# Substitutions in an antibody Fv modelled against a phage protein

The starting design is an antibody Fv, a pair of heavy-chain and light-chain variable domains, modelled on one face of a phage protein.

Target (possibly one domain of the protein): MKRNRLSEVEKAVLATLKKGCANATTGGEIATITGYAPRLISSAISNLVIRHGVPIIGARVGIRNGYYIAETREELLEGLVSLKNQVKNEQKRLDVLMSIEDVTAYEKTLERG

Starting design: VH: QVQLQQSDAELVKPGASVKISCKASGYDLTDFFEHWAKQKPEQGLEWIGYIDPDEGTSKYNEKFKGKATLTADKSSSTAYMQLNSLTSEDSAVYFCKRLFPAHWGQGTTLTVSS VL: DIQMTQSPASLSVSVGETVTITCRASENKLNLLAWYQQKQGKSPQLLVYAPSFLYDGVPSRFSGSGSGTQYSLKINSLQSEDFGSYYCQHFSSDHNTFGGGTRLEIK

Modelled complex:
Amino acid sequence: MKRNRLSEVEKAVLATLKKGCANATTGGEIATITGYAPRLISSAISNLVIRHGVPIIGARVGIRNGYYIAETREELLEGLVSLKNQVKNEQKRLDVLMSIEDVTAYEKTLERG
Amino acid sequence: QVQLQQSDAELVKPGASVKISCKASGYDLTDFFEHWAKQKPEQGLEWIGYIDPDEGTSKYNEKFKGKATLTADKSSSTAYMQLNSLTSEDSAVYFCKRLFPAHWGQGTTLTVSS
Amino acid sequence: DIQMTQSPASLSVSVGETVTITCRASENKLNLLAWYQQKQGKSPQLLVYAPSFLYDGVPSRFSGSGSGTQYSLKINSLQSEDFGSYYCQHFSSDHNTFGGGTRLEIK
Repeated sequence: MKRNRLSEVEKAVLATLKKGCANATTGGEIATITGYAPRLISSAISNLVIRHGVPIIGARVGIRNGYYIAETREELLEGLVSLKNQVKNEQKRLDVLMSIEDVTAYEKTLERG
Repeated sequence: QVQLQQSDAELVKPGASVKISCKASGYDLTDFFEHWAKQKPEQGLEWIGYIDPDEGTSKYNEKFKGKATLTADKSSSTAYMQLNSLTSEDSAVYFCKRLFPAHWGQGTTLTVSS
Repeated sequence: DIQMTQSPASLSVSVGETVTITCRASENKLNLLAWYQQKQGKSPQLLVYAPSFLYDGVPSRFSGSGSGTQYSLKINSLQSEDFGSYYCQHFSSDHNTFGGGTRLEIK
């Protein structure tokens, strides 16, 4: 059965991931298990999601610090709430930075204190 | 053509130290952790530890803490293992390896003889 | 640490027979597992990694399977060049462990 065009690092990373948020595997654990440099792990996870559609969720706060594979669409959407908020906040931060015309203007405001 | 070329066999006296080299070619040393294993005659394999050649950090099997020291030189694409305070129990073949896909060095035979 | 029990420790079989070698983990925490073949006086060579990926250039008569705590290497239609020692290795975030090995001898 030939179903994918995964790179060797993507195969190794995918094999370390488990289903369900209780079974999250950290980036550091993945690097130790597979023997790939941590930066290659991050790239592989991104490619597994973006290019291959693997439903990998990053668990950050309050549950597990790591990655897991969602088992249902409900689990996937629930796991995406934090990511959606991060994207929204980063977009707002980008919008502010893009609107700056005078990179020194803030100095006048802060110096009035 | 991933290749791991290890240094030649060593014959040493008890109490000495030895440094085994493992030169990587066909890949970027900093993309992988480099692992080491020990094999005594007619016995199985034991994991010694690994080195992250990019950051210089290492992790050891508890059995080998104080015995083995792992280092790497990025500029020469070479990983090293130093073994200290040698005894006859250290006589073995030592391998360096990369995990996935696995590639093994050819092995370095260490003989500790009084 | 996870203990890996590899069996059998040795066996004697004829060319053309089918062989199964097993590794059992003491805990259901295996992340990755690999199978190696080692010829006398040589370094180990990768056969199968993760439970079922066959490494490039390895004959299709070799296959790996398993999950949880039980993993197997199967050799169909054994050839004379297949004798030697076989090892499993498990990889975890804490420790790497080799199985005790299986010496495969041709009868």

Residues are numbered sequentially along each chain, without an antibody numbering scheme. All structures are computed, and each effect on binding is a judgement drawn from the modelled interface rather than a measurement.

The Fv covers a helical patch spanning target Glu8 to Thr16 and a helix-loop-helix stretch from Glu29 to Leu40. Heavy-chain Phe33 lies against target Ala31, Thr32, Gly35 and Pro38, and heavy-chain Asp31 and Asp54 form salt bridges with target Arg39. Heavy-chain Phe100 reaches between target Ala12 and Thr34. The light-chain loops gather around target Ile33 and extend to Glu29, Lys11, Ala15 and Thr16.

## 1. Light-chain N96F

If N96F is made in CDR-L3, binding to the target is likely to be better than for the starting design. Asn96 has no steady contact with the target, whereas Phe96 rests against target Thr32. Light-chain Leu32 meanwhile loses touch with target Thr34. The ring probably covers the threonine's methyl group, which the shorter, polar asparagine does not reach. N96F is carried forward.

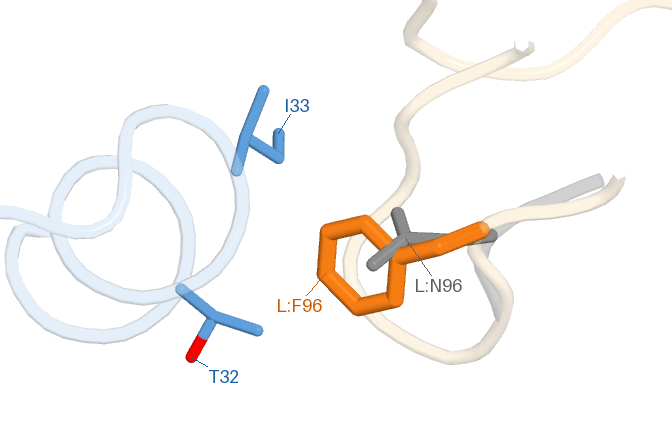
Light-chain N96F beside target Thr32 and Ile33, with the old side chain in gray, the new one in orange and target residues in blue. The close-ups each come from a single predicted structure, whose polar contacts are dashed; the text counts only contacts that most of the models share.

## 2. Light-chain S93W

The S93W change seems to do little for predicted binding relative to the best design so far. Ser93, in CDR-L3, touches target Glu29, and Trp93 keeps that contact while also reaching Ile33. The added nonpolar contact may be offset by the cost of accommodating so large a ring. Serine stays.

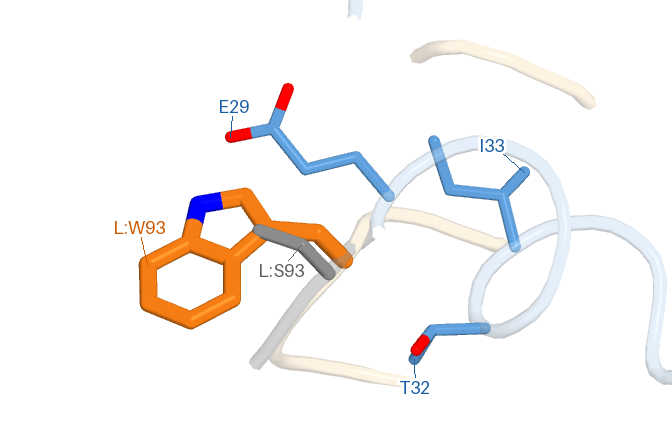
Light-chain S93W with target Glu29, Thr32 and Ile33.

## 3. Heavy-chain F33V and light-chain L32M

Together, F33V and L32M greatly weaken predicted binding. Heavy-chain Phe33, in CDR-H1, lies against target Thr32, Gly35 and Pro38, and its backbone hydrogen-bonds to that of Gly35. Light-chain Leu32, in CDR-L1, meets target Ala15 and Ile33. The variant cannot be placed reliably on the target, so its contacts are unknown. Valine may cover the loop poorly, and methionine is more flexible than leucine, but their effects cannot be separated. Neither is kept.

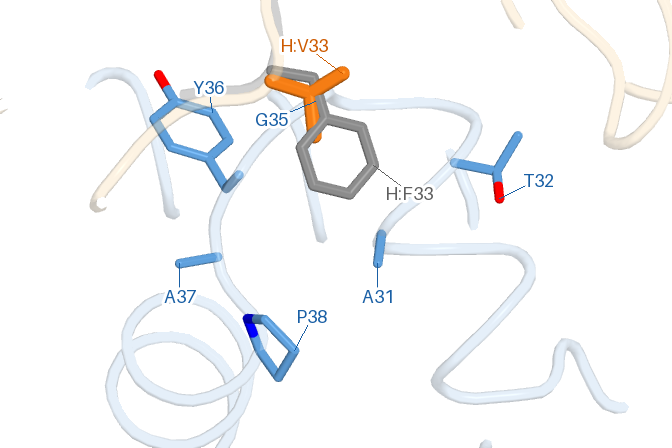
Heavy-chain F33V with target Thr32, Gly35, Pro38 and their neighbours.

## 4. Heavy-chain F100G

The F100G variant should bind far less tightly than the best design so far. Phe100, in CDR-H3, touches target Ala12, Thr34 and Tyr36 and makes a backbone hydrogen bond to Tyr36. With glycine, the predicted complex has no dependable arrangement. Removing the ring probably leaves a gap between the two target helices and loosens the CDR. Phenylalanine stays.

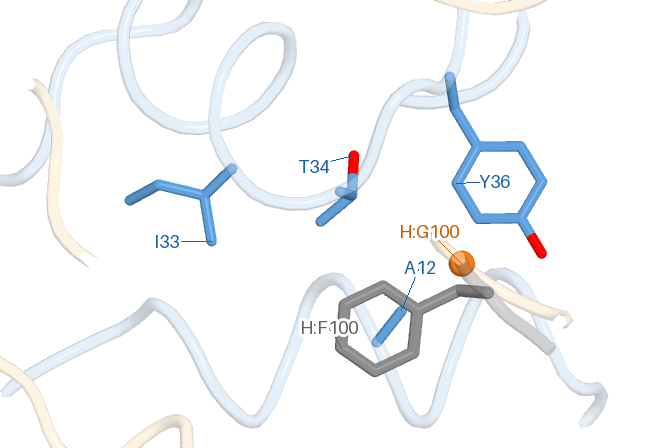
Heavy-chain F100G with target Ala12, Ile33, Thr34 and Tyr36.

## 5. Light-chain S93G

With S93G in place, predicted binding is much weaker than for the best design so far. Ser93 contacts only target Glu29, yet the glycine variant has no well-defined position on the target. That contact hardly explains so large a loss, and the extra backbone freedom of glycine may unsettle CDR-L3. The substitution is dropped.

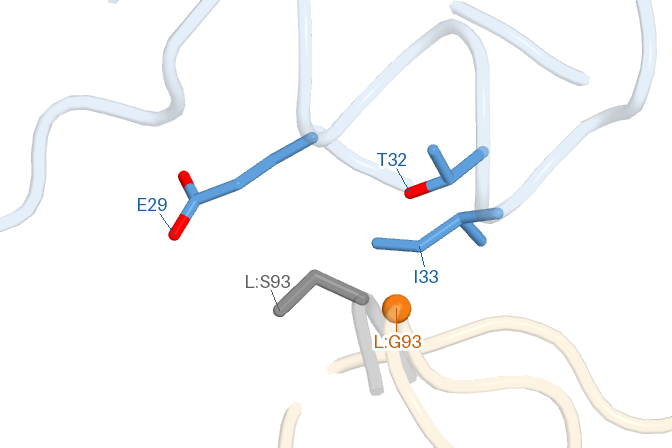
Light-chain S93G with target Glu29, Thr32 and Ile33.

## 6. Light-chain S93V

If S93V is made, binding is likely to be better than for the best design so far. Val93 keeps the serine's contact with target Glu29 and adds one with Ile33. Tryptophan reaches the same residues without a gain, so those contacts alone are not the explanation. A compact, branched side chain may meet Ile33 without excess bulk while restraining the backbone as glycine cannot. S93V joins N96F.

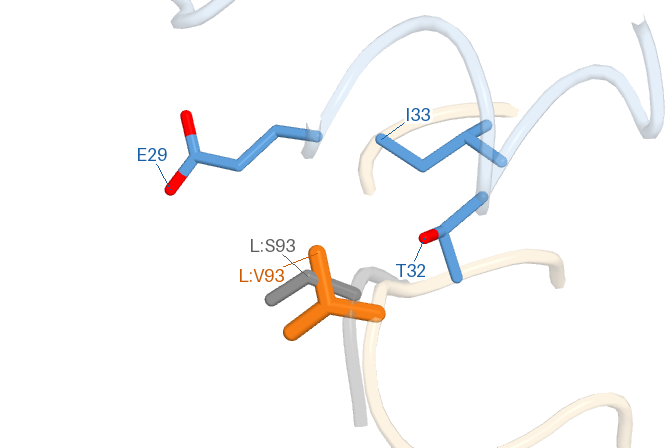
Light-chain S93V with target Glu29, Thr32 and Ile33.

## 7. Heavy-chain F32Y with light-chain F53I and Y55R

The combined F32Y, F53I and Y55R change seems to help predicted binding. In CDR-H1, Tyr32 lies against target Tyr36 just as Phe32 does. In CDR-L2, Ile53 only grazes target Lys11, which Phe53 contacts more fully, and neither Tyr55 nor Arg55 holds a steady contact in this comparison. Light-chain Tyr49 also loses its hydrogen bond to target Glu8. These contacts do not explain the gain, and no single substitution can be credited. All three are carried forward.

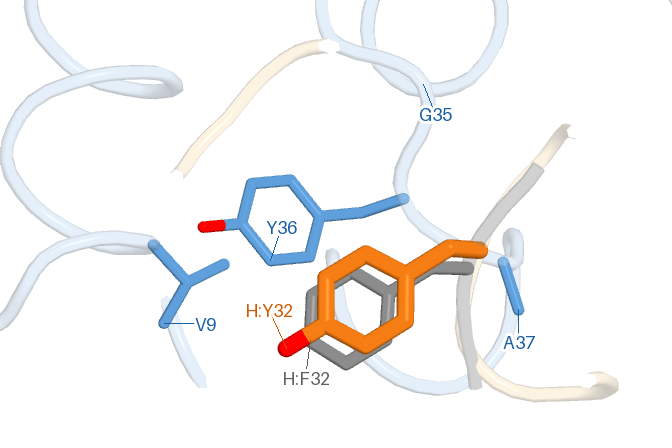
Heavy-chain F32Y with target Val9, Gly35, Tyr36 and Ala37.

## 8. Light-chain S92W

S92W sharply weakens predicted binding. Ser92, in CDR-L3, brushes target Thr32 and Ile33, while Trp92 sits against Ile33. Heavy-chain Phe100 gains contact with target Tyr36 and light-chain Tyr49 regains its hydrogen bond to target Glu8, but heavy-chain Thr30 loses a backbone hydrogen bond to target Arg39. These scattered changes suggest that the bulky ring shifts the Fv, although they do not clearly account for the size of the loss. Serine stays.

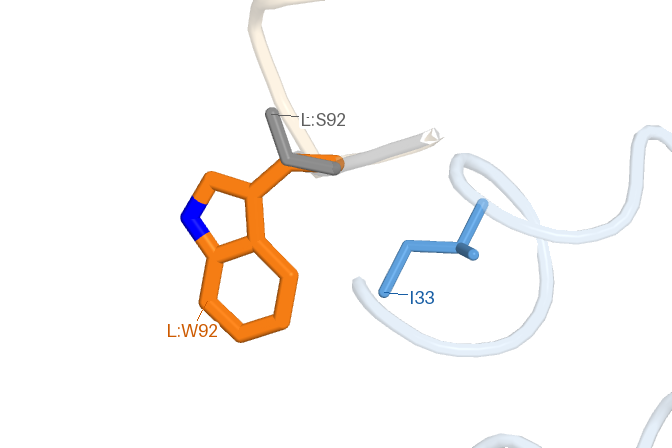
Light-chain S92W beside target Ile33.

## 9. Heavy-chain D54E and light-chain L32F

The variant with D54E and L32F should bind more tightly than the best design so far. In CDR-H2, Glu54 keeps the salt bridge to target Arg39 and, being a methylene group longer than aspartate, also lies along the arginine. Light-chain Phe32 covers target Ala15, Thr16 and Ile33 as leucine does, with a broader nonpolar face.

Elsewhere in the light chain, Tyr49 gains contact with target Ala12, Phe91 meets target Ile33, and Asp56 forms a salt bridge with target Lys11. The interface appears to fit more closely, though the share of each substitution is unknown. Both are kept.

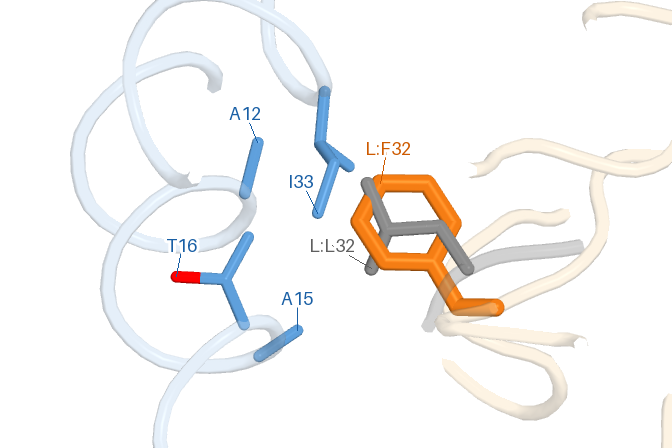
Light-chain L32F with target Ala12, Ala15, Thr16 and Ile33.

## 10. Heavy-chain E54D and light-chain Y49P

With E54D and Y49P in place, predicted binding is far weaker than for the best design so far. Heavy-chain Glu54 pairs with target Arg39, and light-chain Tyr49, a framework residue, lies across target Glu8, Lys11 and Ala12. The variant yields no trustworthy arrangement on the target. Earlier designs dock with Asp54, so suspicion falls on the proline, which removes a broad ring and may distort the strand before CDR-L2. The trial does not isolate it, and both substitutions are dropped.

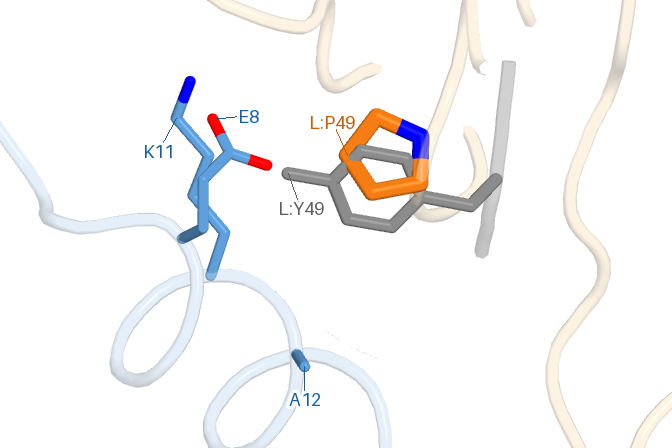
Light-chain Y49P with target Glu8, Lys11 and Ala12.

## 11. Heavy-chain L29F

If L29F is made in CDR-H1, binding is likely to be much poorer than for the best design so far. Neither side chain steadily touches the target, but other heavy-chain contacts move. Thr30 loses its backbone hydrogen bond to target Arg39, Glu54 no longer lies along that arginine, and Phe33 leaves target Pro38. Tyr32 gains contact with target Leu40, and Phe100 gains a backbone hydrogen bond to target Tyr36. Position 29 usually points into the antibody domain, so the larger ring may reshape the loop from beneath. Leucine stays.

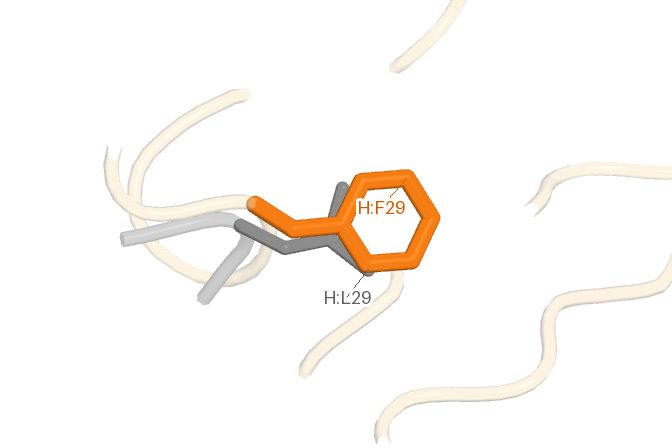
Heavy-chain L29F, with no target residue close enough to be drawn.

## 12. Heavy-chain P101V and A102N with light-chain D56N

The combined P101V, A102N and D56N change seems to hurt predicted binding severely. In CDR-H3, Pro101 touches target Glu8 and Ala102 makes a backbone hydrogen bond to it. Light-chain Asp56 forms a salt bridge with target Lys11. The variant's placement is too uncertain to give contacts. Losing the proline may relax CDR-H3, and neutral asparagine cannot form the salt bridge, but the loss cannot be assigned to any one substitution. None is kept.

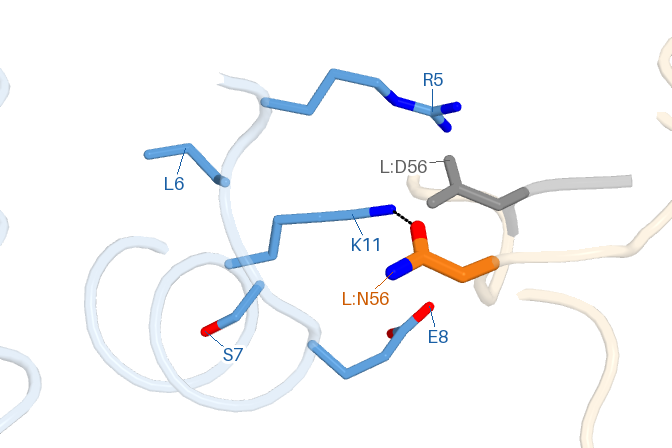
Light-chain D56N with target Glu8, Lys11 and nearby Arg5, Leu6 and Ser7.

## 13. Heavy-chain Y50P

Y50P greatly weakens predicted binding. Tyr50, at the start of CDR-H2, rests against target Thr32, and with proline the Fv no longer docks convincingly. Proline lacks both the aromatic surface and a backbone amide hydrogen, so it may disrupt the supporting strand as well as the contact. Tyrosine stays.

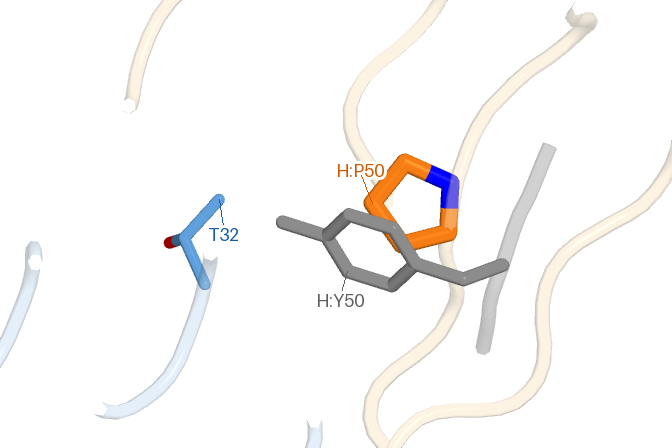
Heavy-chain Y50P beside target Thr32.

## 14. Light-chain R55G

The R55G variant should bind less tightly than the best design so far. Although Arg55 has no steady contact when first introduced, it now lies against target Glu8 and forms a salt bridge with it. Gly55 makes no lasting contact.

In the heavy chain, Ala102 loses its backbone hydrogen bond to target Glu8, and Phe100 leaves target Val9 and Ala12. New hydrogen bonds from heavy-chain Thr30 to target Arg39 and from Phe100 to target Tyr36, and a contact between Phe33 and target Thr32, apparently do not compensate. The arginine probably helps hold the Glu8 helix against CDR-H3, and it is retained.

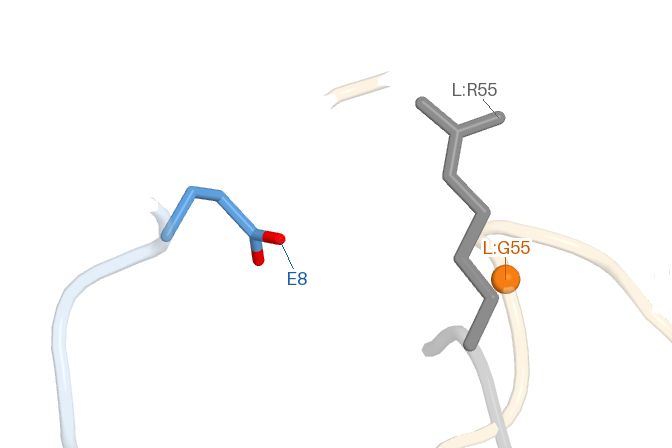
Light-chain R55G beside target Glu8.

## 15. Heavy-chain F33I

With F33I in place, predicted binding is far weaker than for the best design so far. Phe33 covers target Gly35 and Pro38, and its backbone hydrogen-bonds to that of Gly35. The isoleucine variant cannot be positioned with confidence. Together with the earlier variant containing valine, this suggests that hydrophobicity is not enough: a flat ring may lie close to the glycine and proline where a branched side chain cannot. Phenylalanine stays.

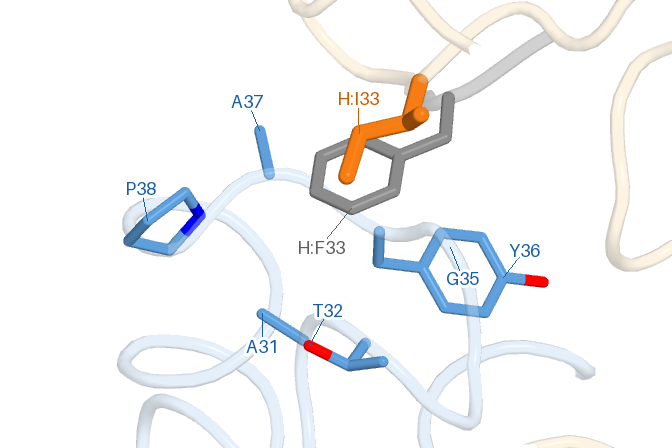
Heavy-chain F33I with target Gly35, Pro38 and their neighbours.

## The final design and what the target favors

The best design overall comes from trial 9. It carries heavy-chain F32Y and D54E and light-chain L32F, F53I, Y55R, S93V and N96F. It is predicted to bind far better than the starting design, and its interface is modelled with confidence.

Final design: VH: QVQLQQSDAELVKPGASVKISCKASGYDLTDYFEHWAKQKPEQGLEWIGYIDPEEGTSKYNEKFKGKATLTADKSSSTAYMQLNSLTSEDSAVYFCKRLFPAHWGQGTTLTVSS VL: DIQMTQSPASLSVSVGETVTITCRASENKLNFLAWYQQKQGKSPQLLVYAPSILRDGVPSRFSGSGSGTQYSLKINSLQSEDFGSYYCQHFSVDHFTFGGGTRLEIK

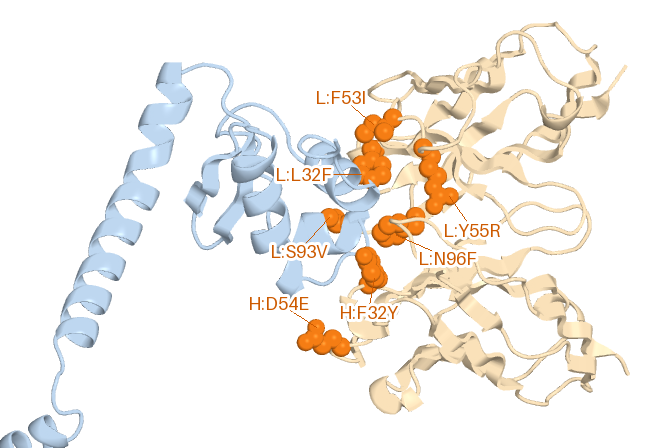
The whole final complex, with the target in pale blue, the binder in pale orange and side chains that differ from the start as orange spheres.

The predictions favor an aromatic centre: heavy-chain Phe33 over target Gly35 and Pro38, heavy-chain Phe100 among target Val9, Ala12 and Thr34, and heavy-chain Tyr50 and light-chain Phe96 at target Thr32. Target Ile33 suits nonpolar neighbours, supplied by light-chain Phe32, Phe91, Phe96 and a compact valine at position 93.

Around that centre, the favored design matches the target's charges. Heavy-chain Asp31 and Glu54 meet target Arg39, light-chain Arg55 meets target Glu8, and light-chain Asp56 meets target Lys11. Of these, only Arg55 is tested alone.

The predictions argue against glycine at heavy-chain 100 or light-chain 55 and 93, a branched side chain at heavy-chain 33, and proline at heavy-chain 50 or, less certainly, light-chain 49. They also disfavor tryptophan at light-chain 92 and phenylalanine at heavy-chain 29, where extra bulk appears to displace contacts elsewhere in the interface.